Q: What chemical problem does this site on the DUF6291 domain-containing protein from Clostridium pose for a nanobody?

A: The surface is mostly helical, with nonpolar side chains lying beside charged and polar ones. A binder has to cover the greasy parts without stranding polar groups away from water. All structures and binding effects here are computed predictions, not laboratory measurements.

Q: The target sequence is: MAEKKSFVLYTDSRPQWEKLTDEQAGRVIKAAFTYSDIGEAPNFEAFPMEDLMFSVLKAQLDRDATKWEVSKKARSEAGKKGAEARWNKDE

The starting nanobody is: QVQLQESGGGLVQAGGSLRLSCVASGRIFDSMAMVWFRQAPGKERKFVAAIYLEKLYYAESVKGRFTISRDNAKNTVHLQMNSLKPEDTAVYYCHSWDLDTYSEYWGKGTQVTVSS

Predicted starting complex, target first:
């Protein structure tokens, strides 16, 4: 079964990332990997800027994951229909 | 394009309250994070509070005393500041971040001075 292997960061978001310290940014990016892999959201209650930044990033990650799943399903269905057509053909 | 204008600052005694407003010239959308920062003299700007979608975010130093809210019909974000302390003295800046275009906007700031 194919798994999604990546997520995108947009370079136009640089000013928002620059409002974080390196440590804060590190917390957010590591949380993005964990969330993308197992769906576990971080607990950033003590870290409000990380919490805000992750909430923003999560919205993007969720949209991108949905688009990826729809595209994967469409490719799988097309492959199945093609295989069934060959098997049903008398030749 | 969005322009932001803060108002509601002033001089108040410790323990007092102020309500800041930030009016946007363009429409504020749910996709925008609306943020308050503050800057004391000689210090860096520091995060105070934010609203994004329906979630509220507060710096530890203001949690329980400040409340952020948004009125989309008036293109306005408010910061209710209660139990003010001299340490809250700063210029308060309204900031917005459009998460669809990644554009950011800053207001000119409003002075809050809390006397002991």
């Amino acid at each position: 079964m194919a798994e999604k292997k990546s997520f995108v960061l947009y370079t136009d978001s640089r000013p928002q990332w620059e409002k974080l310290t390196d440590e804060q940014a590190g917390r957010v990016i590591k949380a993005a990997f964990t969330y993308s892999d197992i769906g576990e959201a971080p607990n950033f209650e003590a870290f409000p800027m990380e919490d805000l930044m992750f909430s923003v990033l999560k919205a993007q990650l969720d949209r991108d994951a949905t688009k990826w799943e729809v595209s994967k399903k469409a490719r799988s269905e097309a492959g199945k229909k093609g295989a069934e057509a060959r098997w049903n053909k008398d030749e | 394009q969005v322009q932001l204008q803060e108002s509601g600052g002033g001089l108040v005694q410790a323990g007092g309250s102020l309500r800041l407003s930030c009016v946007a010239s363009g429409r504020i959308f749910d996709s925008m994070a609306m943020v308050w920062f503050r800057q004391a003299p000689g210090k860096e700007r520091k995060f105070v509070a934010a609203i994004y979608l329906e979630k509220l975010y507060y710096a530890e130093s203001v949690k329980g005393r400040f409340t952020i809210s948004r009125d989309n019909a008036k293109n306005t974000v408010h910061l209710q500041m209660n139990s003010l302390k001299p340490e809250d003295t700063a210029v308060y800046y309204c900031h917005s971040w459009d998460l669809d275009t990644y554009s950011e906007y800053w207001g000119k700031g409003t002075q809050v001075t809390v006397s002991s």

Numbering runs sequentially along each chain, not by an antibody scheme, and substitutions are always in the binder. How do the two meet?

A: The binder's CDR2 loop and framework Phe47 cover the target's stretch from Pro48 to Val56. CDR3 reaches target Val56 and a more polar region from Tyr10 to Lys19.

Q: Is it true that Y57I with L99T would leave binding unaffected?

A: No, predicted binding rises, and this mutant becomes the current lead. Binder Ile57 gives up tyrosine's hydrogen bond to target Ser55, keeps target Asp51 and Leu52, and adds Pro48. Thr99 rests on target Val56 as leucine does. The extra nonpolar contact may help, but neither substitution is tested alone.

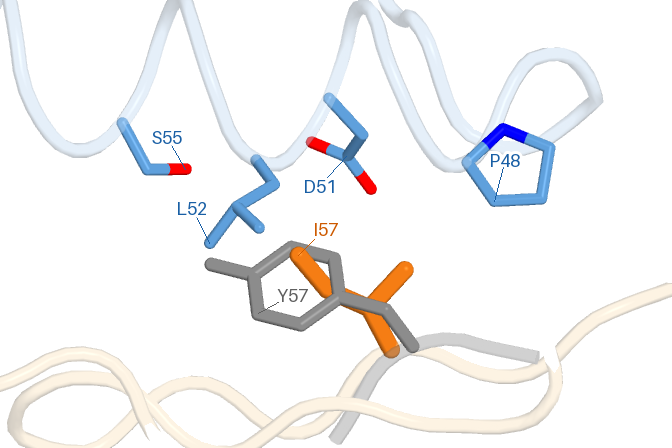
Y57I, with the old side chain gray, the new one orange, and target Pro48, Asp51, Leu52 and Ser55 blue. These views use one predicted model apiece and draw its polar contacts as dashes; the text counts only contacts that most of the models share.

Q: How would you classify T99F with Y102K: enhancing, neutral or detrimental?

A: Detrimental to predicted affinity, so both are dropped. Binder Phe99 still meets target Val56. Lys102 keeps target Tyr10 and Asp12 but loses tyrosine's packing on Ser13 and its hydrogen bonds to Gln16 and Gln60. Those losses may contribute, though the phenylalanine could also be responsible.

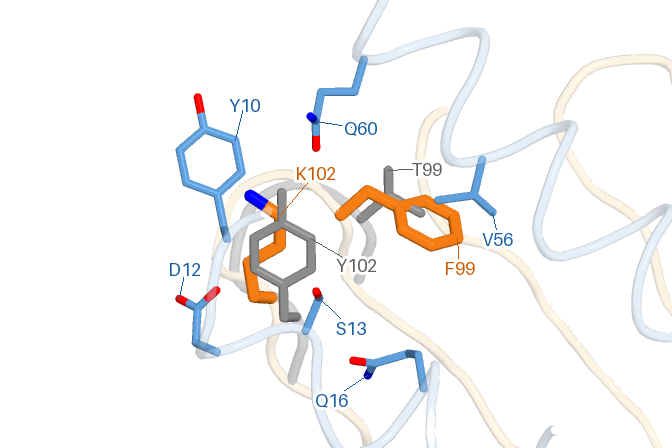
Y102K and T99F beside target Tyr10, Asp12, Ser13, Gln16, Val56 and Gln60.

Q: The D100K mutant and the current lead bind about equally. True or false?

A: True in the predictions, and the lead stands. Binder Asp100 only grazes target Arg63, and lysine finds no lasting partner. Reversing a charge probably matters little this far out on the rim.

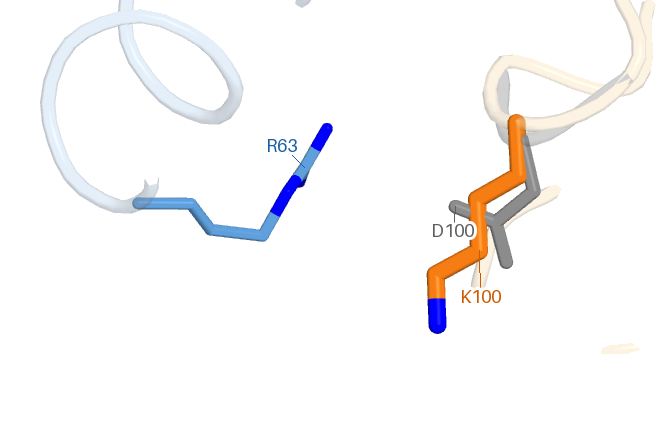
D100K near target Arg63.

Q: Is the combined effect of A33P, L53G, Y102T and E104Y positive, negative or null?

A: About null for computed affinity, and none is kept. Binder positions 33 and 53 contribute little contact either way. Thr102 retains only target Asp12, while Tyr104 trades glutamate's bonds to target Gln16 and Lys19 for packing on Pro15. Binder His95 gains a hydrogen bond to that lysine, which may compensate. Neither Tyr102 nor Glu104 appears indispensable.

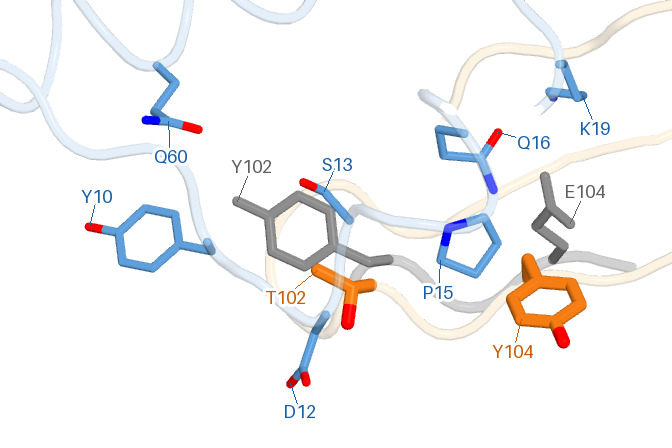
Y102T and E104Y with target Asp12, Pro15, Gln16, Lys19 and Gln60.

Q: Would Y52W leave binding unchanged?

A: No, binding is expected to rise, and this mutant takes over as the current lead. Binder Trp52 lies on the same target residues as tyrosine: Ser55, Val56 and Ala59. Its larger ring probably covers these small side chains more fully. Binder Lys55 also gains packing on target Ser55.

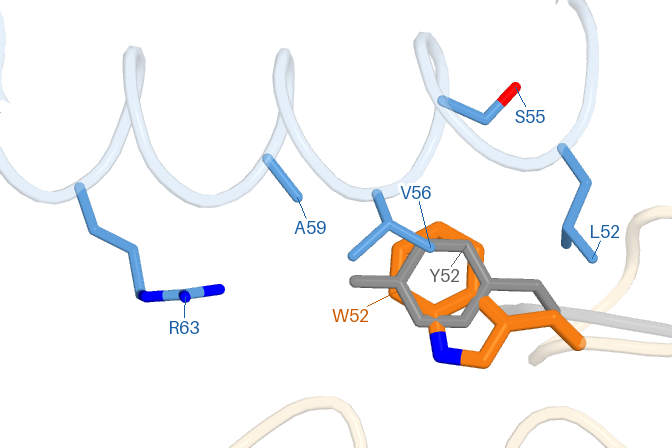
Y52W against target Ser55, Val56 and Ala59.

Q: Is W52Y with I57T enhancing, neutral or detrimental?

A: Strongly detrimental in the predictions, so the lead stays. Reverting binder position 52 undoes the tryptophan's benefit, and Thr57 holds target Pro48 but lets go of Asp51 and Leu52. Threonine is plausibly too short and polar to cover that leucine. Binder Trp97 and Tyr102 also lose their hydrogen bonds to target Gln16.

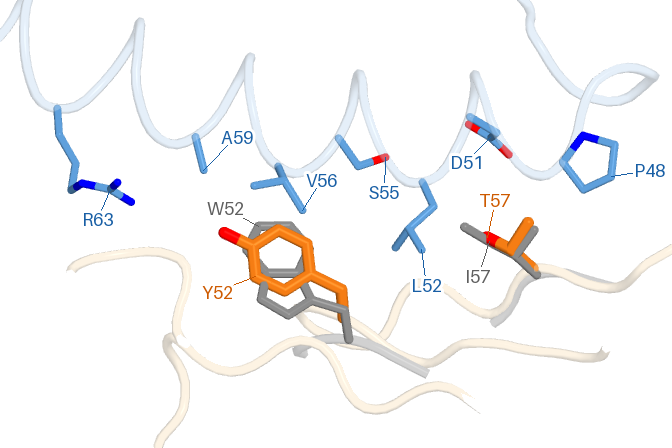
W52Y and I57T along target Pro48, Asp51, Leu52, Ser55, Val56 and Ala59.

Q: A mutant with A59L and Y102W binds about as well as the current lead. True or false?

A: True, as modelled, and neither is adopted. Binder position 59 only brushes target Pro48 with either side chain. Trp102 gives up target Tyr10 and the hydrogen bonds to Gln16 and Gln60, but gains packing on Gln16, Met53 and Val56. The added packing may offset the lost polar bonds.

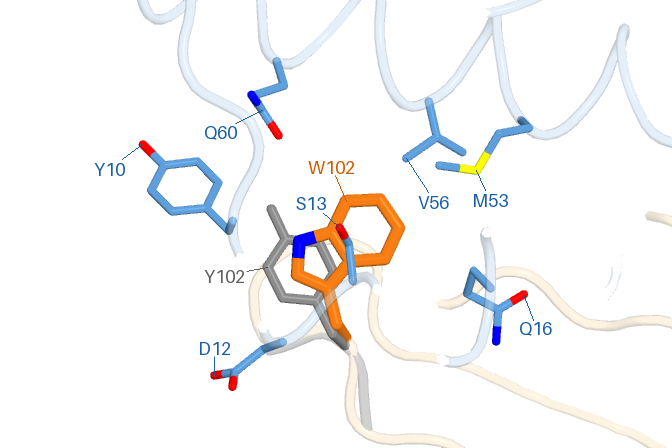
Y102W among target Tyr10, Gln16, Met53, Val56 and Gln60.

Q: Is the effect of V35D with A59L positive, negative or null?

A: Negative for predicted affinity, and both are discarded. A59L also appears in the preceding neutral mutant, so suspicion falls on binder Asp35. Like valine, it hardly reaches target Leu52, but a charge sheltered near a nonpolar patch can be costly. Binder Trp97 and Tyr102 lose hydrogen bonds to target Gln16, suggesting an indirect disturbance.

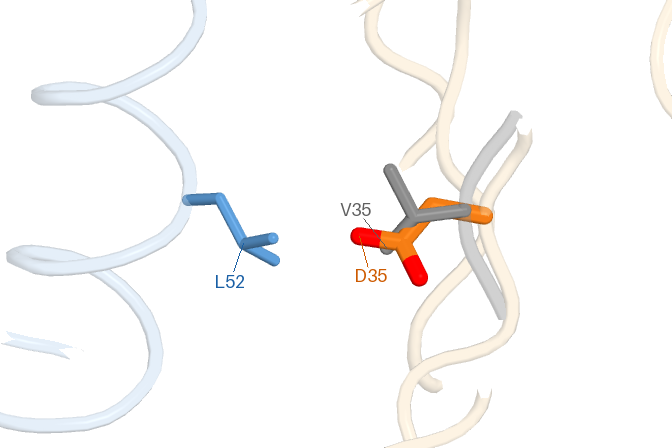
V35D near target Leu52.

Q: Is it true that W97Y with E104M would make no difference to binding?

A: No, computed binding drops, and the lead is retained. Binder Trp97 spans target Gln16, Leu52, Met53 and Val56, whereas tyrosine reaches only Gln16. Met104 keeps target Pro15 but loses Gln16 and the salt bridge to Lys19. Since an earlier mutant tolerates losing Glu104, the smaller ring is the likelier cause, though it is not isolated.

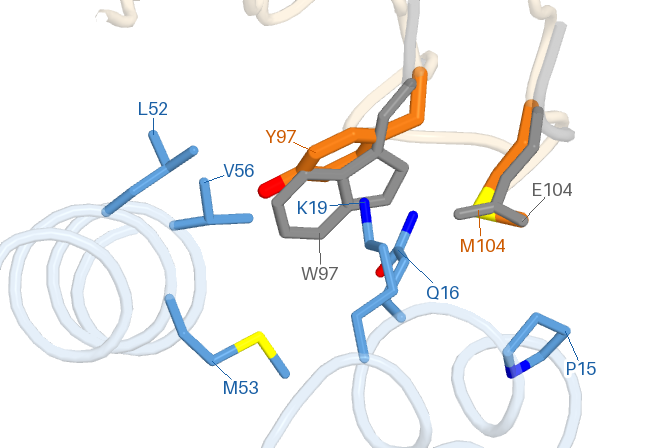
W97Y and E104M with target Pro15, Gln16, Lys19, Leu52, Met53 and Val56.

Q: How do K55I, I57L, Y102V and E104R classify together: enhancing, neutral or detrimental?

A: Severely detrimental to predicted binding, and all are rejected. The mutant has no reliable docked position, so its contacts cannot be read. It removes binder Lys55's salt bridge to target Asp51 and puts a positive arginine where Glu104 pairs with target Lys19. Repulsion is plausible, but the blame cannot be divided.

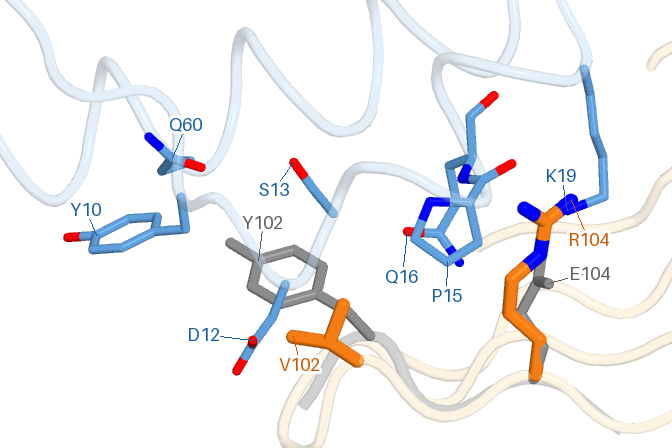
E104R and Y102V overlaid on the current lead's pose, near target Asp12, Gln16, Lys19 and Gln60.

Q: A mutant carrying F29S, A33V, I57F and S103E matches the current lead. True or false?

A: False; it is predicted to bind better and becomes the current lead. Binder Val33 packs against target Leu52, which alanine scarcely reaches. Phe57 leaves target Pro48 and lies across Asp51, Leu52 and Ser55. Binder positions 29 and 103 make no stable contact before or after. Better enclosure of the leucine may explain the gain, which comes despite binder Lys55 losing its salt bridge, but no single substitution can claim it.

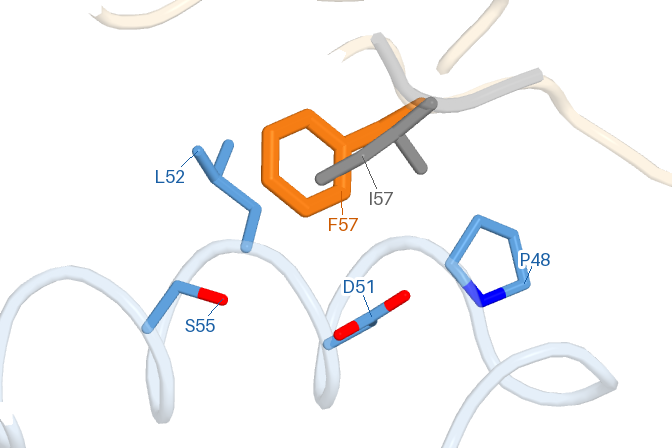
I57F beside target Pro48, Asp51, Leu52 and Ser55.

Q: Is the effect of F57S positive, negative or null?

A: Negative, by prediction, so binder Phe57 stays. Serine only skims target Pro48, Asp51 and Leu52. Binder Lys55 regains its salt bridge to that aspartate, yet the mutant is still worse. This lone substitution suggests that the ring's coverage is worth more than the ion pair.

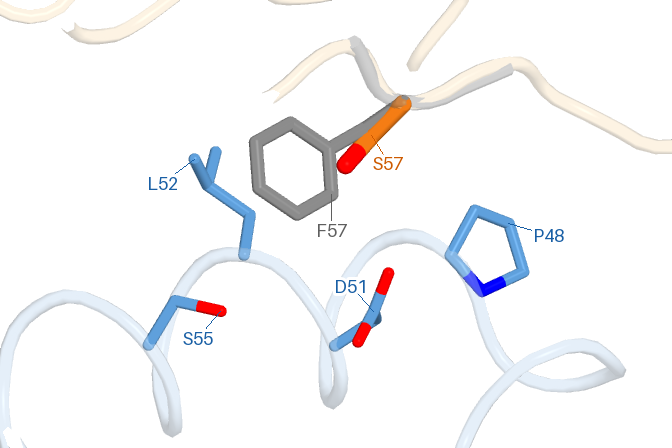
F57S facing target Pro48, Asp51, Leu52 and Ser55.

Q: Would binding be unaffected by H95Y?

A: Yes, predicted binding is essentially unaffected, and the lead keeps histidine. Binder Tyr95 still rests on target Lys19 and adds a hydrogen bond to Gln16. Binder Glu104 loses its own bond to that glutamine, so the change looks like an exchange of partners.

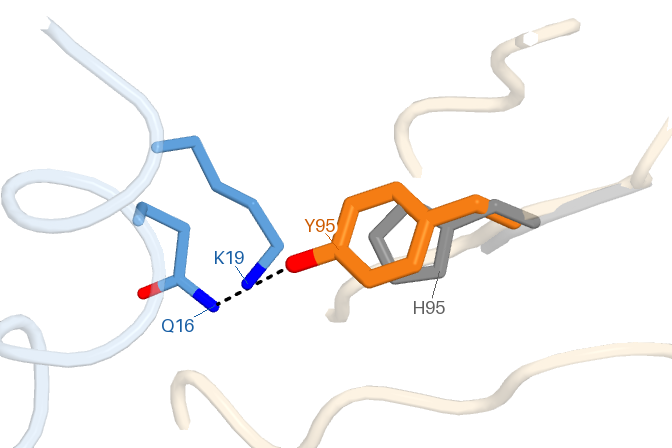
H95Y with target Gln16 and Lys19.

Q: Are W52F, K55I, F57S and E104F together enhancing, neutral or detrimental?

A: Heavily detrimental in the modelling, with no dependable pose, and none is carried forward. The binder loses its large rings over target Leu52 and Val56, along with polar links to target Ser55, Gln16 and Lys19. F57S is unfavorable alone, but the others' shares are unknown.

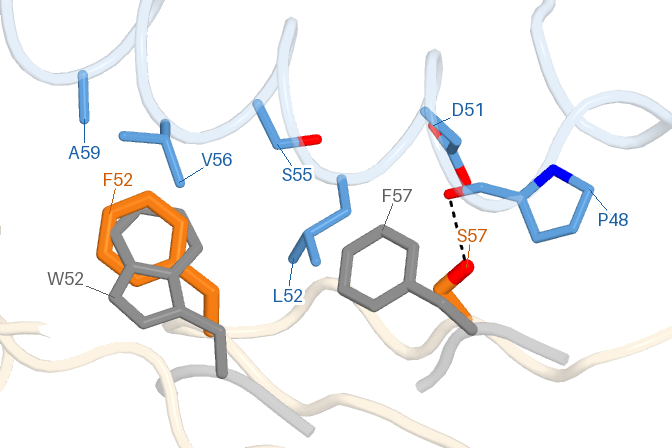
W52F and F57S with target Asp51, Leu52, Ser55, Val56 and Ala59.

Q: With F57N, T99F, Y102T and E104D, the mutant binds about as well as the current lead. True or false?

A: False; it is expected to bind far worse, and the lead holds. No trustworthy arrangement emerges, so any explanation is tentative. Binder Asn57 replaces the ring over target Leu52 with a small polar group, Thr102 removes another ring, and Asp104 keeps its charge but has less reach toward target Lys19.

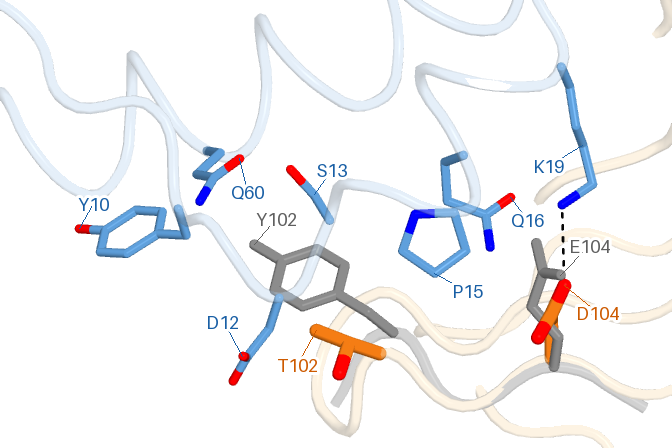
Y102T and E104D near target Tyr10, Asp12, Gln16, Lys19 and Gln60.

Q: Is the net effect of W52Y, F57T, T99V and E103S positive, negative or null?

A: Strongly negative for computed affinity, so all are set aside. Binder Tyr52 keeps the same partners with a smaller ring, and Thr57 touches only target Pro48. Val99 stays on target Val56, and binder position 103 remains out of contact. The same tyrosine and threonine pairing fares badly earlier, making it the likely cause.

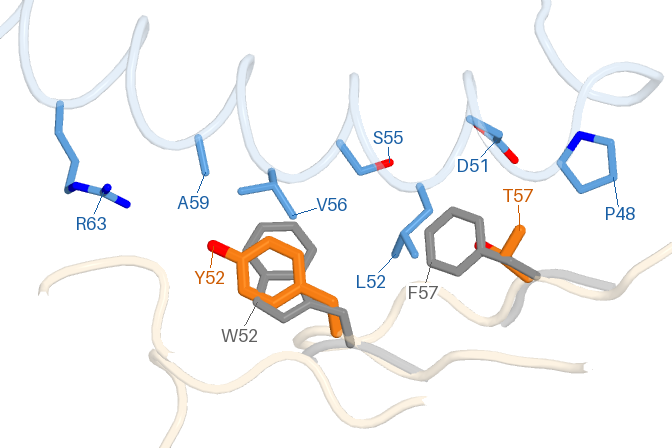
W52Y and F57T beside target Pro48, Asp51, Leu52, Ser55, Val56 and Ala59.

Q: Is it true that H95G, W97S, T99I and Y102F would leave binding as it is?

A: No, predicted binding falls sharply, and the lead is unchanged. Binder Gly95 loses target Lys19, while Ser97 abandons target Val56 and hardly reaches Gln16. Ile99 still contacts the valine. Phe102 keeps most of tyrosine's packing but, lacking the hydroxyl, loses the bond to target Gln60. Removing the bulk at binder positions 95 and 97 probably hollows out the interface, though neither is tested alone.

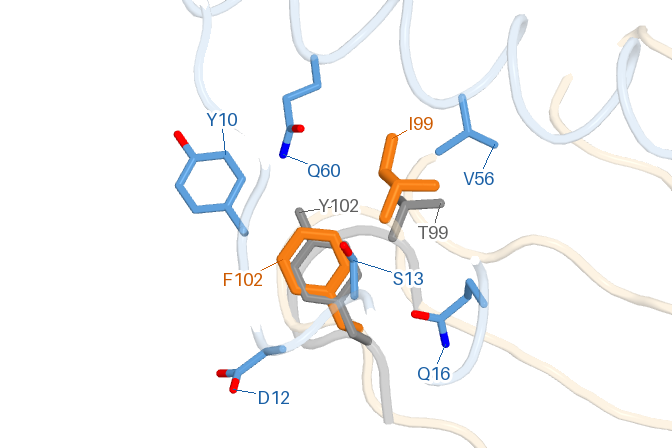
Y102F and T99I with target Tyr10, Asp12, Ser13, Gln16, Val56 and Gln60.

Q: Which design comes out best overall?

A: The one carrying F29S, A33V, Y52W, Y57F, L99T and S103E relative to the start. It is predicted to bind far better than the starting nanobody, with a confidently modelled interface.

Its sequence is: QVQLQESGGGLVQAGGSLRLSCVASGRISDSMVMVWFRQAPGKERKFVAAIWLEKLFYAESVKGRFTISRDNAKNTVHLQMNSLKPEDTAVYYCHSWDTDTYEEYWGKGTQVTVSS

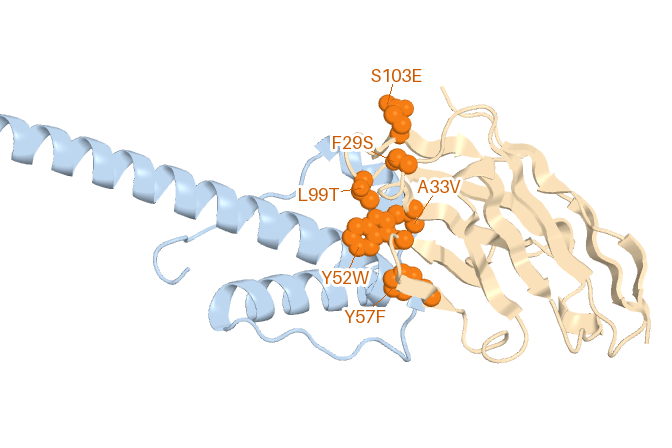
The final complex, with the target pale blue, the binder pale orange, and side chains that differ from the start as orange spheres.

Q: What does this target want from a binder?

A: The predictions favor broad nonpolar coverage of the helix bearing target Leu52 and Val56. The clearest evidence supports tryptophan at binder position 52 and a sizeable hydrophobic residue at 57, with phenylalanine in the best design. Binder Val33, Phe47 and Trp97 appear to complete that cover.

On the polar side, binder His95, Tyr102 and Glu104 engage target Gln16, Lys19 and their neighbors, but some replacements are tolerated at each position. The predictions argue against small polar residues at binder position 57 and, less directly, against shrinking Trp97, placing a charge at 35, or removing several anchoring side chains at once. An added hydrogen bond or salt bridge does not by itself bring better predicted binding.